# Reading a minibinder's interface with a DUF882 protein

## The starting design

The target is a DUF882 domain-containing protein from Luteolibacter, possibly a single domain of it. The binder is an 84-residue minibinder.

Target sequence: MTDFRTFPEFFETLDVKHFRAEEFTEYFATRRRGVTNSTPPREIWGNITPTIRIVDALRAHFGRPIVLLSSYRSPAYNAAIGDAAPKSFHMQFKALDIAVSGKTPRQVFAVLDQWRKEGKFKGGLGLYSTFVHIDTRGNNATWGDV

Starting binder sequence: MTPEEVLEAIKELYSKIEKDEFTDADLSGYLKIMKSYIENLSPEKFEEVYIIRRILNFIDKNVSEENQAIIDEIRDKIEKLENQ

This is the structural model for those sequences.
Amino acid sequence: MTDFRTFPEFFETLDVKHFRAEEFTEYFATRRRGVTNSTPPREIWGNITPTIRIVDALRAHFGRPIVLLSSYRSPAYNAAIGDAAPKSFHMQFKALDIAVSGKTPRQVFAVLDQWRKEGKFKGGLGLYSTFVHIDTRGNNATWGDV
Amino acid sequence: MTPEEVLEAIKELYSKIEKDEFTDADLSGYLKIMKSYIENLSPEKFEEVYIIRRILNFIDKNVSEENQAIIDEIRDKIEKLENQ
């Protein structure tokens, strides 16, 4: 059956080796300033595929656990987050905020930036003090203190 | 608390949640400890910050209004650290 009724059923088809669907669904249920997030609309579930595959490869590269800190944000949830961009790629389910155990955000950023230069993906990379943002928006964008 | 002590507190909280062995008052106690701890952290302690973010993402459902307010305070402090 190729018609997925749940996000976990969809996620299992991706052959992602180092992450479980629950790492996404727990974030779908988070709450901020009285606003509860949601599961992304079914029609955009596929948008995360290139991003999570890059992050899965990154997990294999470092050999260290990776924490998914943010994923899909509904428009209402995104508006509840302080300093969030009104057109965030988290709302399109194309972005992940990640941290790698034992690696600084700069070390993580450097590997992803090199892979982007090598053409492994086209998207945004943001360097933050405690995490890295990656998305697959289709064109390169870079921000944060490099 | 050391990073090891924070990690042990995480395991204890997670275990209690899985066993349904804690009260809203127990959660409040853990949240107040996290709040006090994060107030004195610098961005260089990034592992502690993302560990706390992960805990909050895990428990941030079906909690009392009082505990949700504490969670929001902790998230406010994390946002300040992350935007430095």

All structures and effects described here come from a prediction model, and real binding may differ.

The binder meets the target with helices 3 and 4. On helix 3, Phe46 rests against target loops around Lys103 and Thr130, while Tyr50 covers the target's strand residues Val67, Leu69 and Ala99. On helix 4, Asp76 and Glu79 form salt bridges with the target's Arg32 and Arg33, and Glu82 reaches its Thr130 and Phe131.

Every mutation is in the binder. Each mutant is made from, and compared with, the current lead, which at first is the starting design.

## Helix 4 and the target's loops

Is a mutant with Glu79Arg and Glu82Asn better than the current lead, worse, or the same? It is predicted to be far worse, with no reliable placement on the target. Glu79 pairs with the target's Arg32 and Arg33, and Glu82 hydrogen-bonds to its Thr130. Both acids change together, so this result cannot separate their effects.

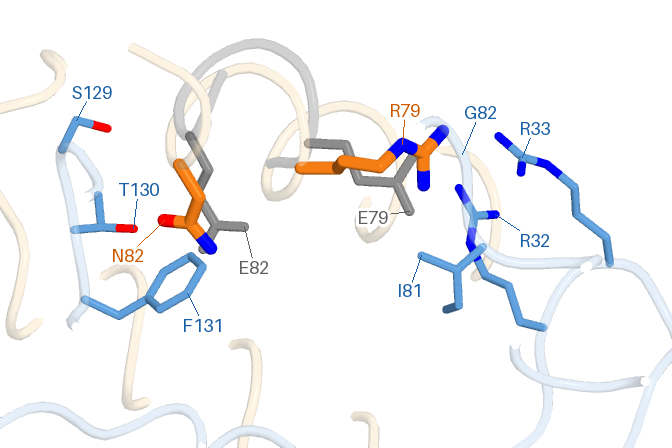
Glu79Arg and Glu82Asn are overlaid on the lead's pose near target Arg32, Arg33, Thr130 and Phe131, with old side chains gray, new ones orange and target residues blue. Here and below, any dashes link polar atoms that lie close in one sampled model; the text counts only contacts that most of the models share.

Is binding better after Glu79Arg alone, or not? It is not: predicted binding is much weaker, and the pose is again uncertain. In this design, the likely cost is losing the salt bridges and putting a positive charge beside the target's arginines.

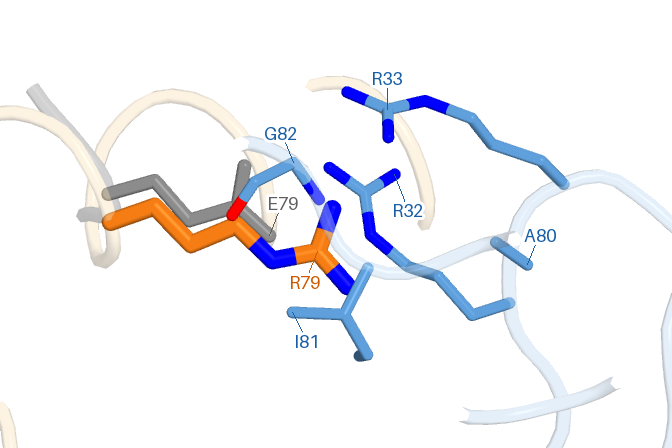
Glu79Arg is overlaid on the lead's pose near target Arg32, Arg33 and Ile81.

What would you expect Gln68Leu and Glu82Asn to do to binding? They probably weaken it greatly, as the model finds no convincing arrangement. Gln68 lies against the target's Arg31, where leucine offers no polar group, and asparagine shortens the side chain facing target Thr130. Either could matter.

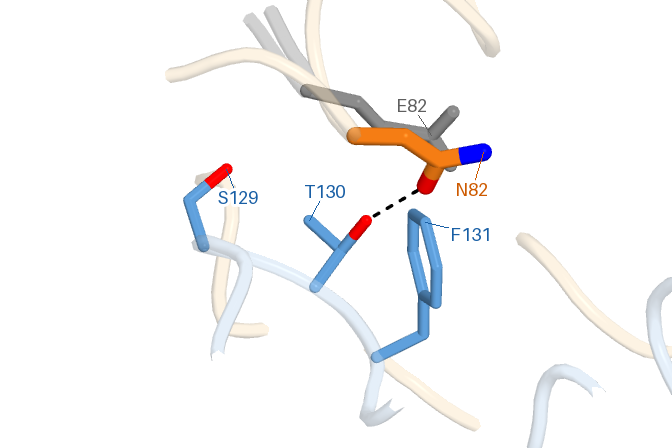
Glu82Asn is shown with target Ser129, Thr130 and Phe131.

## Contacts along both helices

Do Glu47Lys and Glu82Ser strengthen binding? No, modelled binding gets far weaker, without a dependable pose. Glu47 hydrogen-bonds to the backbone of target Gly102, and lysine reverses its charge near target Lys103. Serine may also be too short to cover Thr130 and Phe131 as Glu82 does.

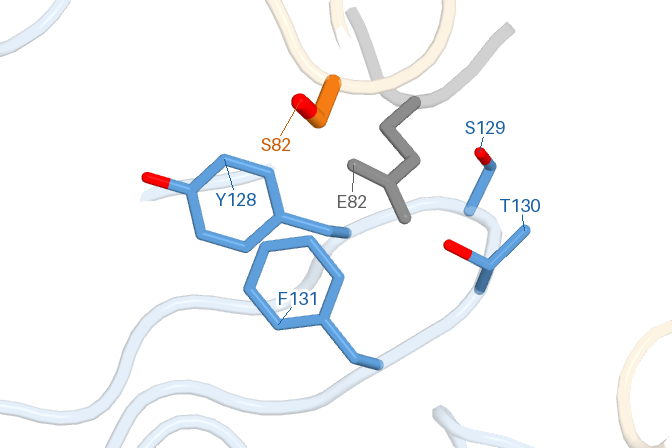
Glu82Ser is overlaid on the lead's pose near target Ser129, Thr130 and Phe131.

Will the target be bound less tightly after Tyr50Glu and Glu82Ser? Yes, much less tightly by prediction, and the binder's position is unresolved. Glutamate puts a charge where tyrosine covers the target's nonpolar Val67, Leu69 and Ala99. That is a plausible penalty, though serine may contribute too.

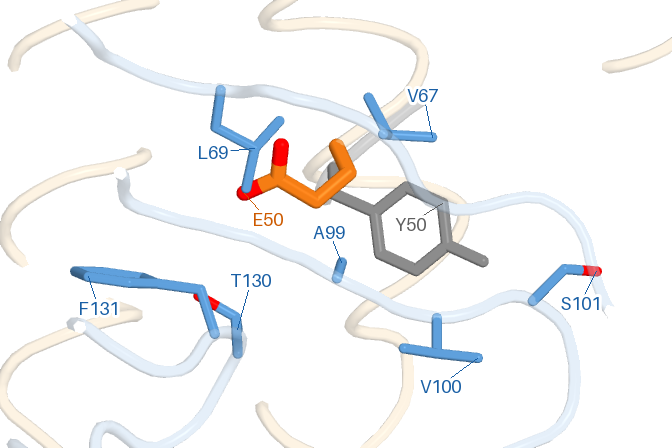
Tyr50Glu is overlaid on the lead's pose near target Val67, Leu69 and Ala99.

Would Glu82Asn by itself tighten or loosen the grip on the target? It is expected to loosen it sharply, leaving no trustworthy pose. Glu82 bonds to target Thr130 and leans on Phe131. Asparagine can also hydrogen-bond, so the old contacts do not explain so large a loss, but this mutation is enough to cause it in the starting design.

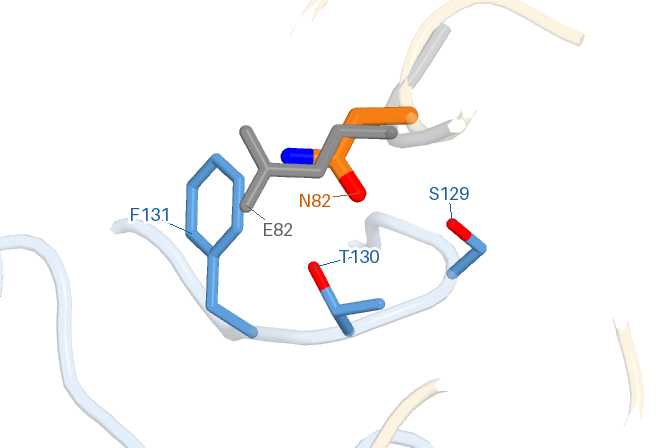
Glu82Asn is overlaid on the lead's pose near target Ser129, Thr130 and Phe131.

Do Asp76Ser and Leu81Phe leave binding better, worse, or the same? The prediction is far worse, with no settled complex. Serine cannot keep Asp76's salt bridges to target Arg32 and Arg33. Leu81 bonds to target Ser129 through its backbone, which phenylalanine retains, so the lost charge is the more obvious suspect, although ring bulk may also interfere.

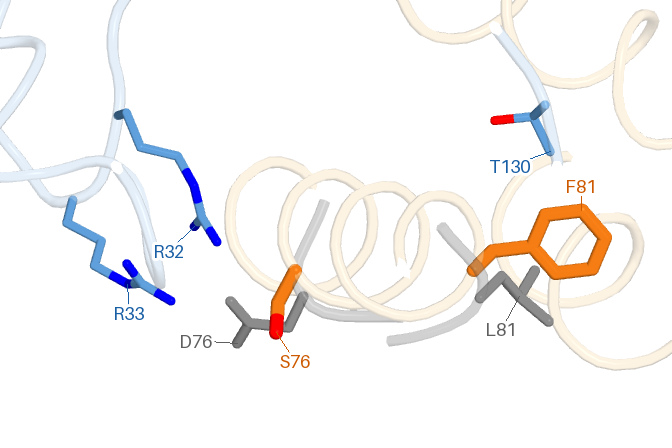
Asp76Ser and Leu81Phe are overlaid on the lead's pose near target Arg32, Arg33 and Thr130.

Is binding better after Asp60Val and Glu79Lys, or not? No, it is computed to be far worse, and the docking is unreliable. Valine cannot make Asp60's hydrogen bond to the backbone of target Arg31. Lysine repeats the charge reversal beside target Arg32 and Arg33, and their separate costs are unknown.

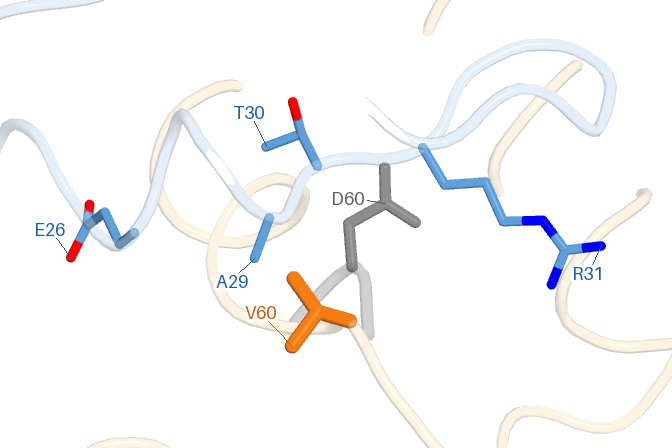
Asp60Val is overlaid on the lead's pose near target Thr30 and Arg31.

What should Glu47Asp and Arg75Gln do to binding strength? The model expects a large drop and cannot place the binder with confidence. Aspartate keeps its charge but may fall short of the target's Gly102 backbone. Glutamine offers less length than Arg75 to lay against target Arg32.

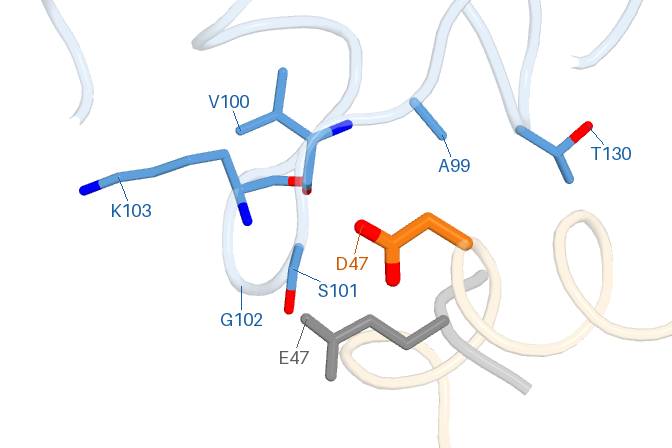
Glu47Asp is shown with target Ser101, Gly102 and Lys103.

## The ends of helix 3

Does Phe46Thr strengthen binding? No, predicted binding falls steeply, and no clear pose remains. The phenylalanine ring spans the target's Lys103, Thr104, Pro105 and Thr130. Threonine is probably too small to bridge these loops.

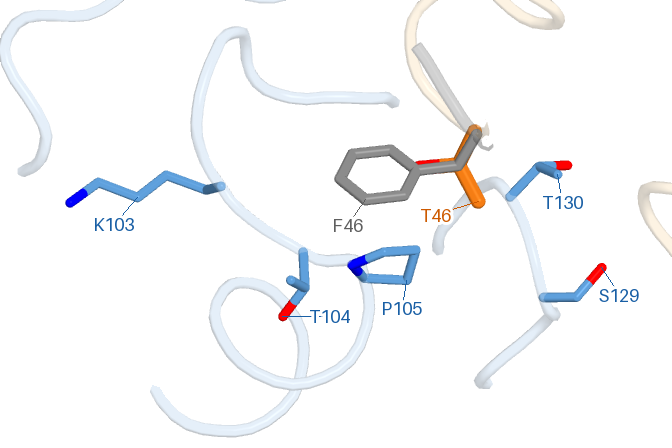
Phe46Thr is overlaid on the lead's pose near target Lys103, Thr104, Pro105 and Thr130.

Will the target be bound less tightly after Asp60Ala? No, about equally tightly in the model. Alanine gives up the hydrogen bond to target Arg31 and only grazes that residue and Thr30. The binder's Arg53 loses its bond to target Ser70, and Asn57 its packing against Thr30, but Arg75 gains a hydrogen bond to Thr30. These changes may roughly cancel, and the starting design remains the current lead.

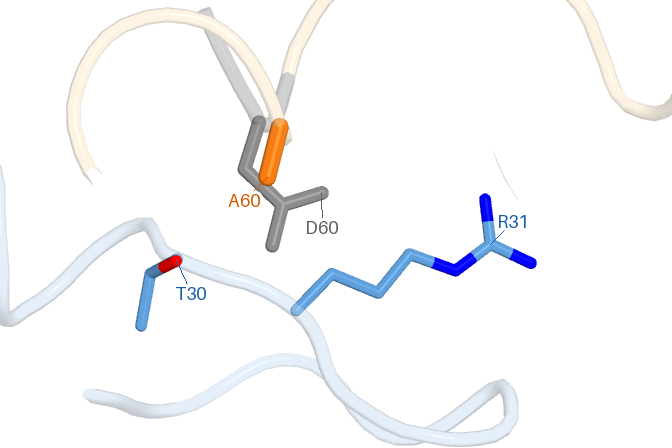
Asp60Ala is shown with target Thr30 and Arg31.

Would Lys61Ile tighten or loosen the grip? It is predicted to loosen it greatly, with the binder's placement in doubt. Lys61 only brushes the target's Ala29, so its contacts do not account for this result.

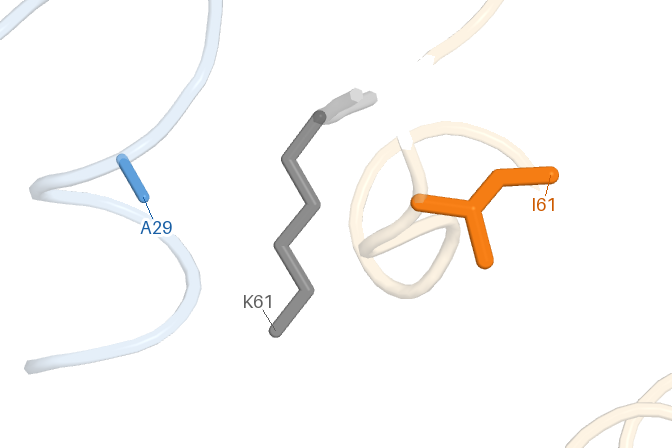
Lys61Ile is overlaid on the lead's pose near target Ala29.

## Across the target's loops and strands

Is a mutant with Asp60Ala and Glu79Arg better, worse, or the same? Its predicted binding is better, and it becomes the current lead with both mutations. Arg79 trades the old salt bridges for one with target Asp83 and lies against target Ile81, despite the nearby positive charge of target Arg73.

With Ala60 making little contact, the binder's Arg75 hydrogen-bonds to target Thr30 and the Arg31 backbone, and the backbone of Asn57 bonds to Thr30. Some contacts go, including Arg53's bond to the target's Leu69 backbone and Asp72's backbone bond to Arg32. Neither mutation helps alone, so the smaller residue at 60 may allow an adjustment that lets Arg79 find its new partner.

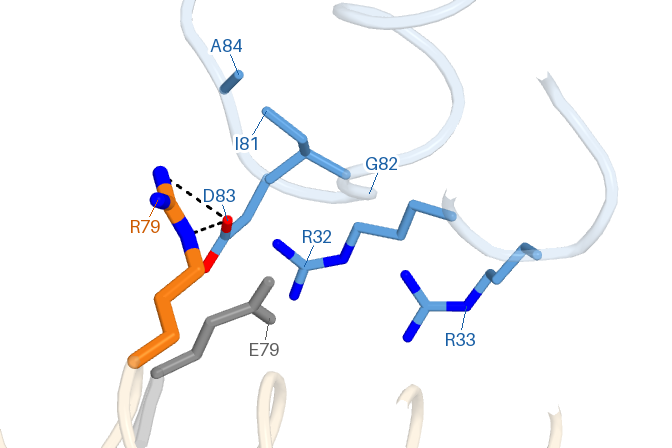
Glu79Arg is shown with target Arg32, Arg33, Ile81 and Asp83.

Is binding better after Glu47Val and Tyr50Arg, or not? It is expected to be much worse, with no credible pose. Glu47 now has only slight contact with target Gly102 and Lys103, whereas Tyr50 still covers Val67, Leu69 and Ala99. A charge on that nonpolar patch is the likelier problem, though it is not tested alone.

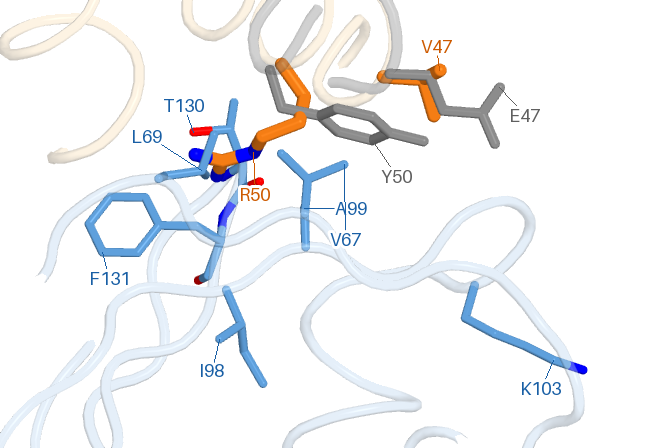
Glu47Val and Tyr50Arg are overlaid on the lead's pose near target Val67, Leu69, Ala99 and Lys103.

What would you expect from Ala60Gln and Arg75Gln? They probably weaken binding greatly, although the model does give a pose. Gln60 gains a hydrogen bond to the target's Glu26 backbone, and the binder's Asp72 gains a salt bridge to Arg32. Gln75 still lies on Arg32 but loses the bonds to target Thr30 and Arg31, and Asn57 also loses its bond to Thr30. The gains apparently cannot replace that network.

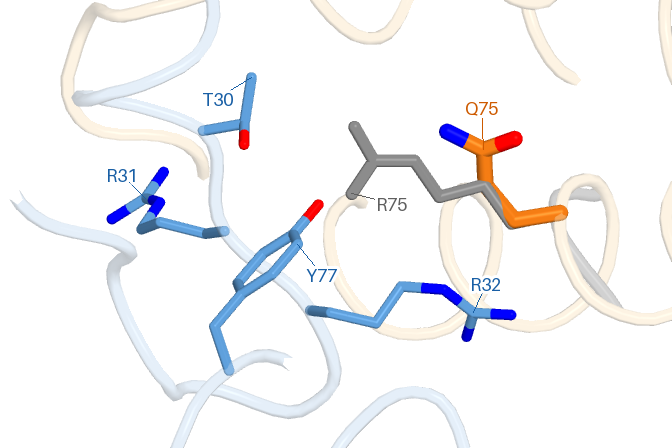
Arg75Gln is shown with target Thr30, Arg31 and Arg32.

Do Glu47Pro and Arg54Leu strengthen binding? No, computed binding is far weaker, and the complex is poorly defined. Leucine could in principle take over Arg54's packing against target Val67, but it removes a charge. Proline may distort helix 3, even though Glu47 contributes little contact.

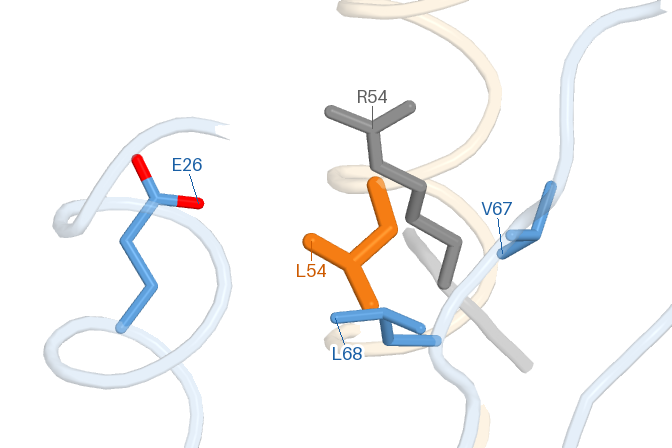
Arg54Leu is shown with target Glu26, Val67 and Leu68.

Will the target be bound less tightly after Phe46Lys and Arg79Glu? Yes, far less tightly in the prediction, with no firm placement. Glutamate removes the salt bridge to target Asp83, while lysine replaces a ring with a positive charge beside target Lys103. This mutant differs from the well-tolerated Asp60Ala mutant only at position 46, which points to Lys46 as the cause of the lost pose.

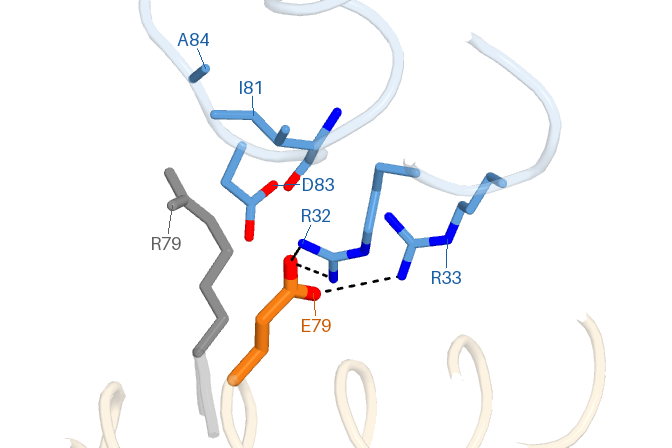
Arg79Glu is shown with target Arg32, Arg33, Ile81 and Asp83.

Would Glu47Phe and Arg53Trp tighten or loosen the grip? The model has them loosening it severely and offers no secure pose. Arg53 lies against target Leu69 and hydrogen-bonds to Ser70, a reach that rigid tryptophan may not match. Phenylalanine also adds bulk beside target Gly102, so either ring could be responsible.

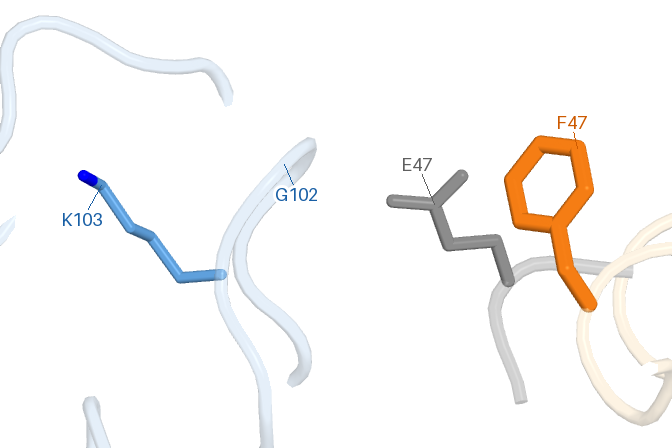
Glu47Phe is overlaid on the lead's pose near target Gly102 and Lys103.

Does Glu82Asn make the current lead better, worse, or the same? Binding is predicted to be better, and the mutation is kept. Like Glu82, Asn82 hydrogen-bonds to target Thr130 and packs against it and Phe131. It also meets Tyr128 and bonds to the backbones of Ser129 and Thr130. The short amide seems to fit this loop once Ala60 and Arg79 are present, although the same mutation is strongly unfavorable in the starting design.

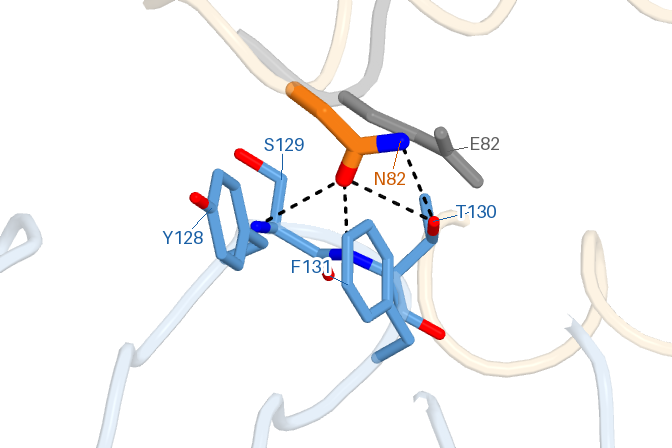
Glu82Asn is shown with target Tyr128, Ser129, Thr130 and Phe131.

## The whole interface

The best design carries Asp60Ala, Glu79Arg and Glu82Asn. It is predicted to bind far better than the starting design, with a confidently modelled interface.

Final binder sequence: MTPEEVLEAIKELYSKIEKDEFTDADLSGYLKIMKSYIENLSPEKFEEVYIIRRILNFIAKNVSEENQAIIDEIRDKIRKLNNQ

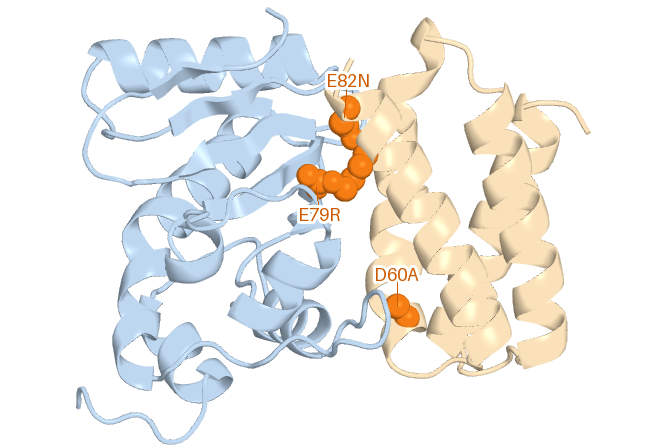
The final complex shows the target in pale blue, the binder in pale orange, and Asp60Ala, Glu79Arg and Glu82Asn as orange spheres.

On helix 3, the predictions favor a large aromatic residue at binder position 46, against the target's Thr130 loop. They also appear to favor one at 50, over the target's Val67, Leu69 and Ala99. The binder's Arg53, Arg54 and Asn57 continue this surface, with Arg54 pairing with target Glu26 in the final model.

On helix 4, the favored design has Arg75 bonding to target Thr30 and Arg31, and an acid at 76 facing target Arg32 and Arg33. The evidence for 50, 53, 54, 75 and 76 comes only from paired mutations, so their individual importance is less certain, and Asn57 is never varied.

The predictions argue against threonine or lysine at 46, a charge at 50, isoleucine at 61 and the loss of the acid at 76. They favor a small alanine at 60 together with an arginine at 79 that reaches target Asp83, and then an asparagine at 82 against the target's Tyr128 to Phe131 stretch. These are best kept as a set, since Arg79 or Asn82 placed alone in the starting design greatly weakens predicted binding.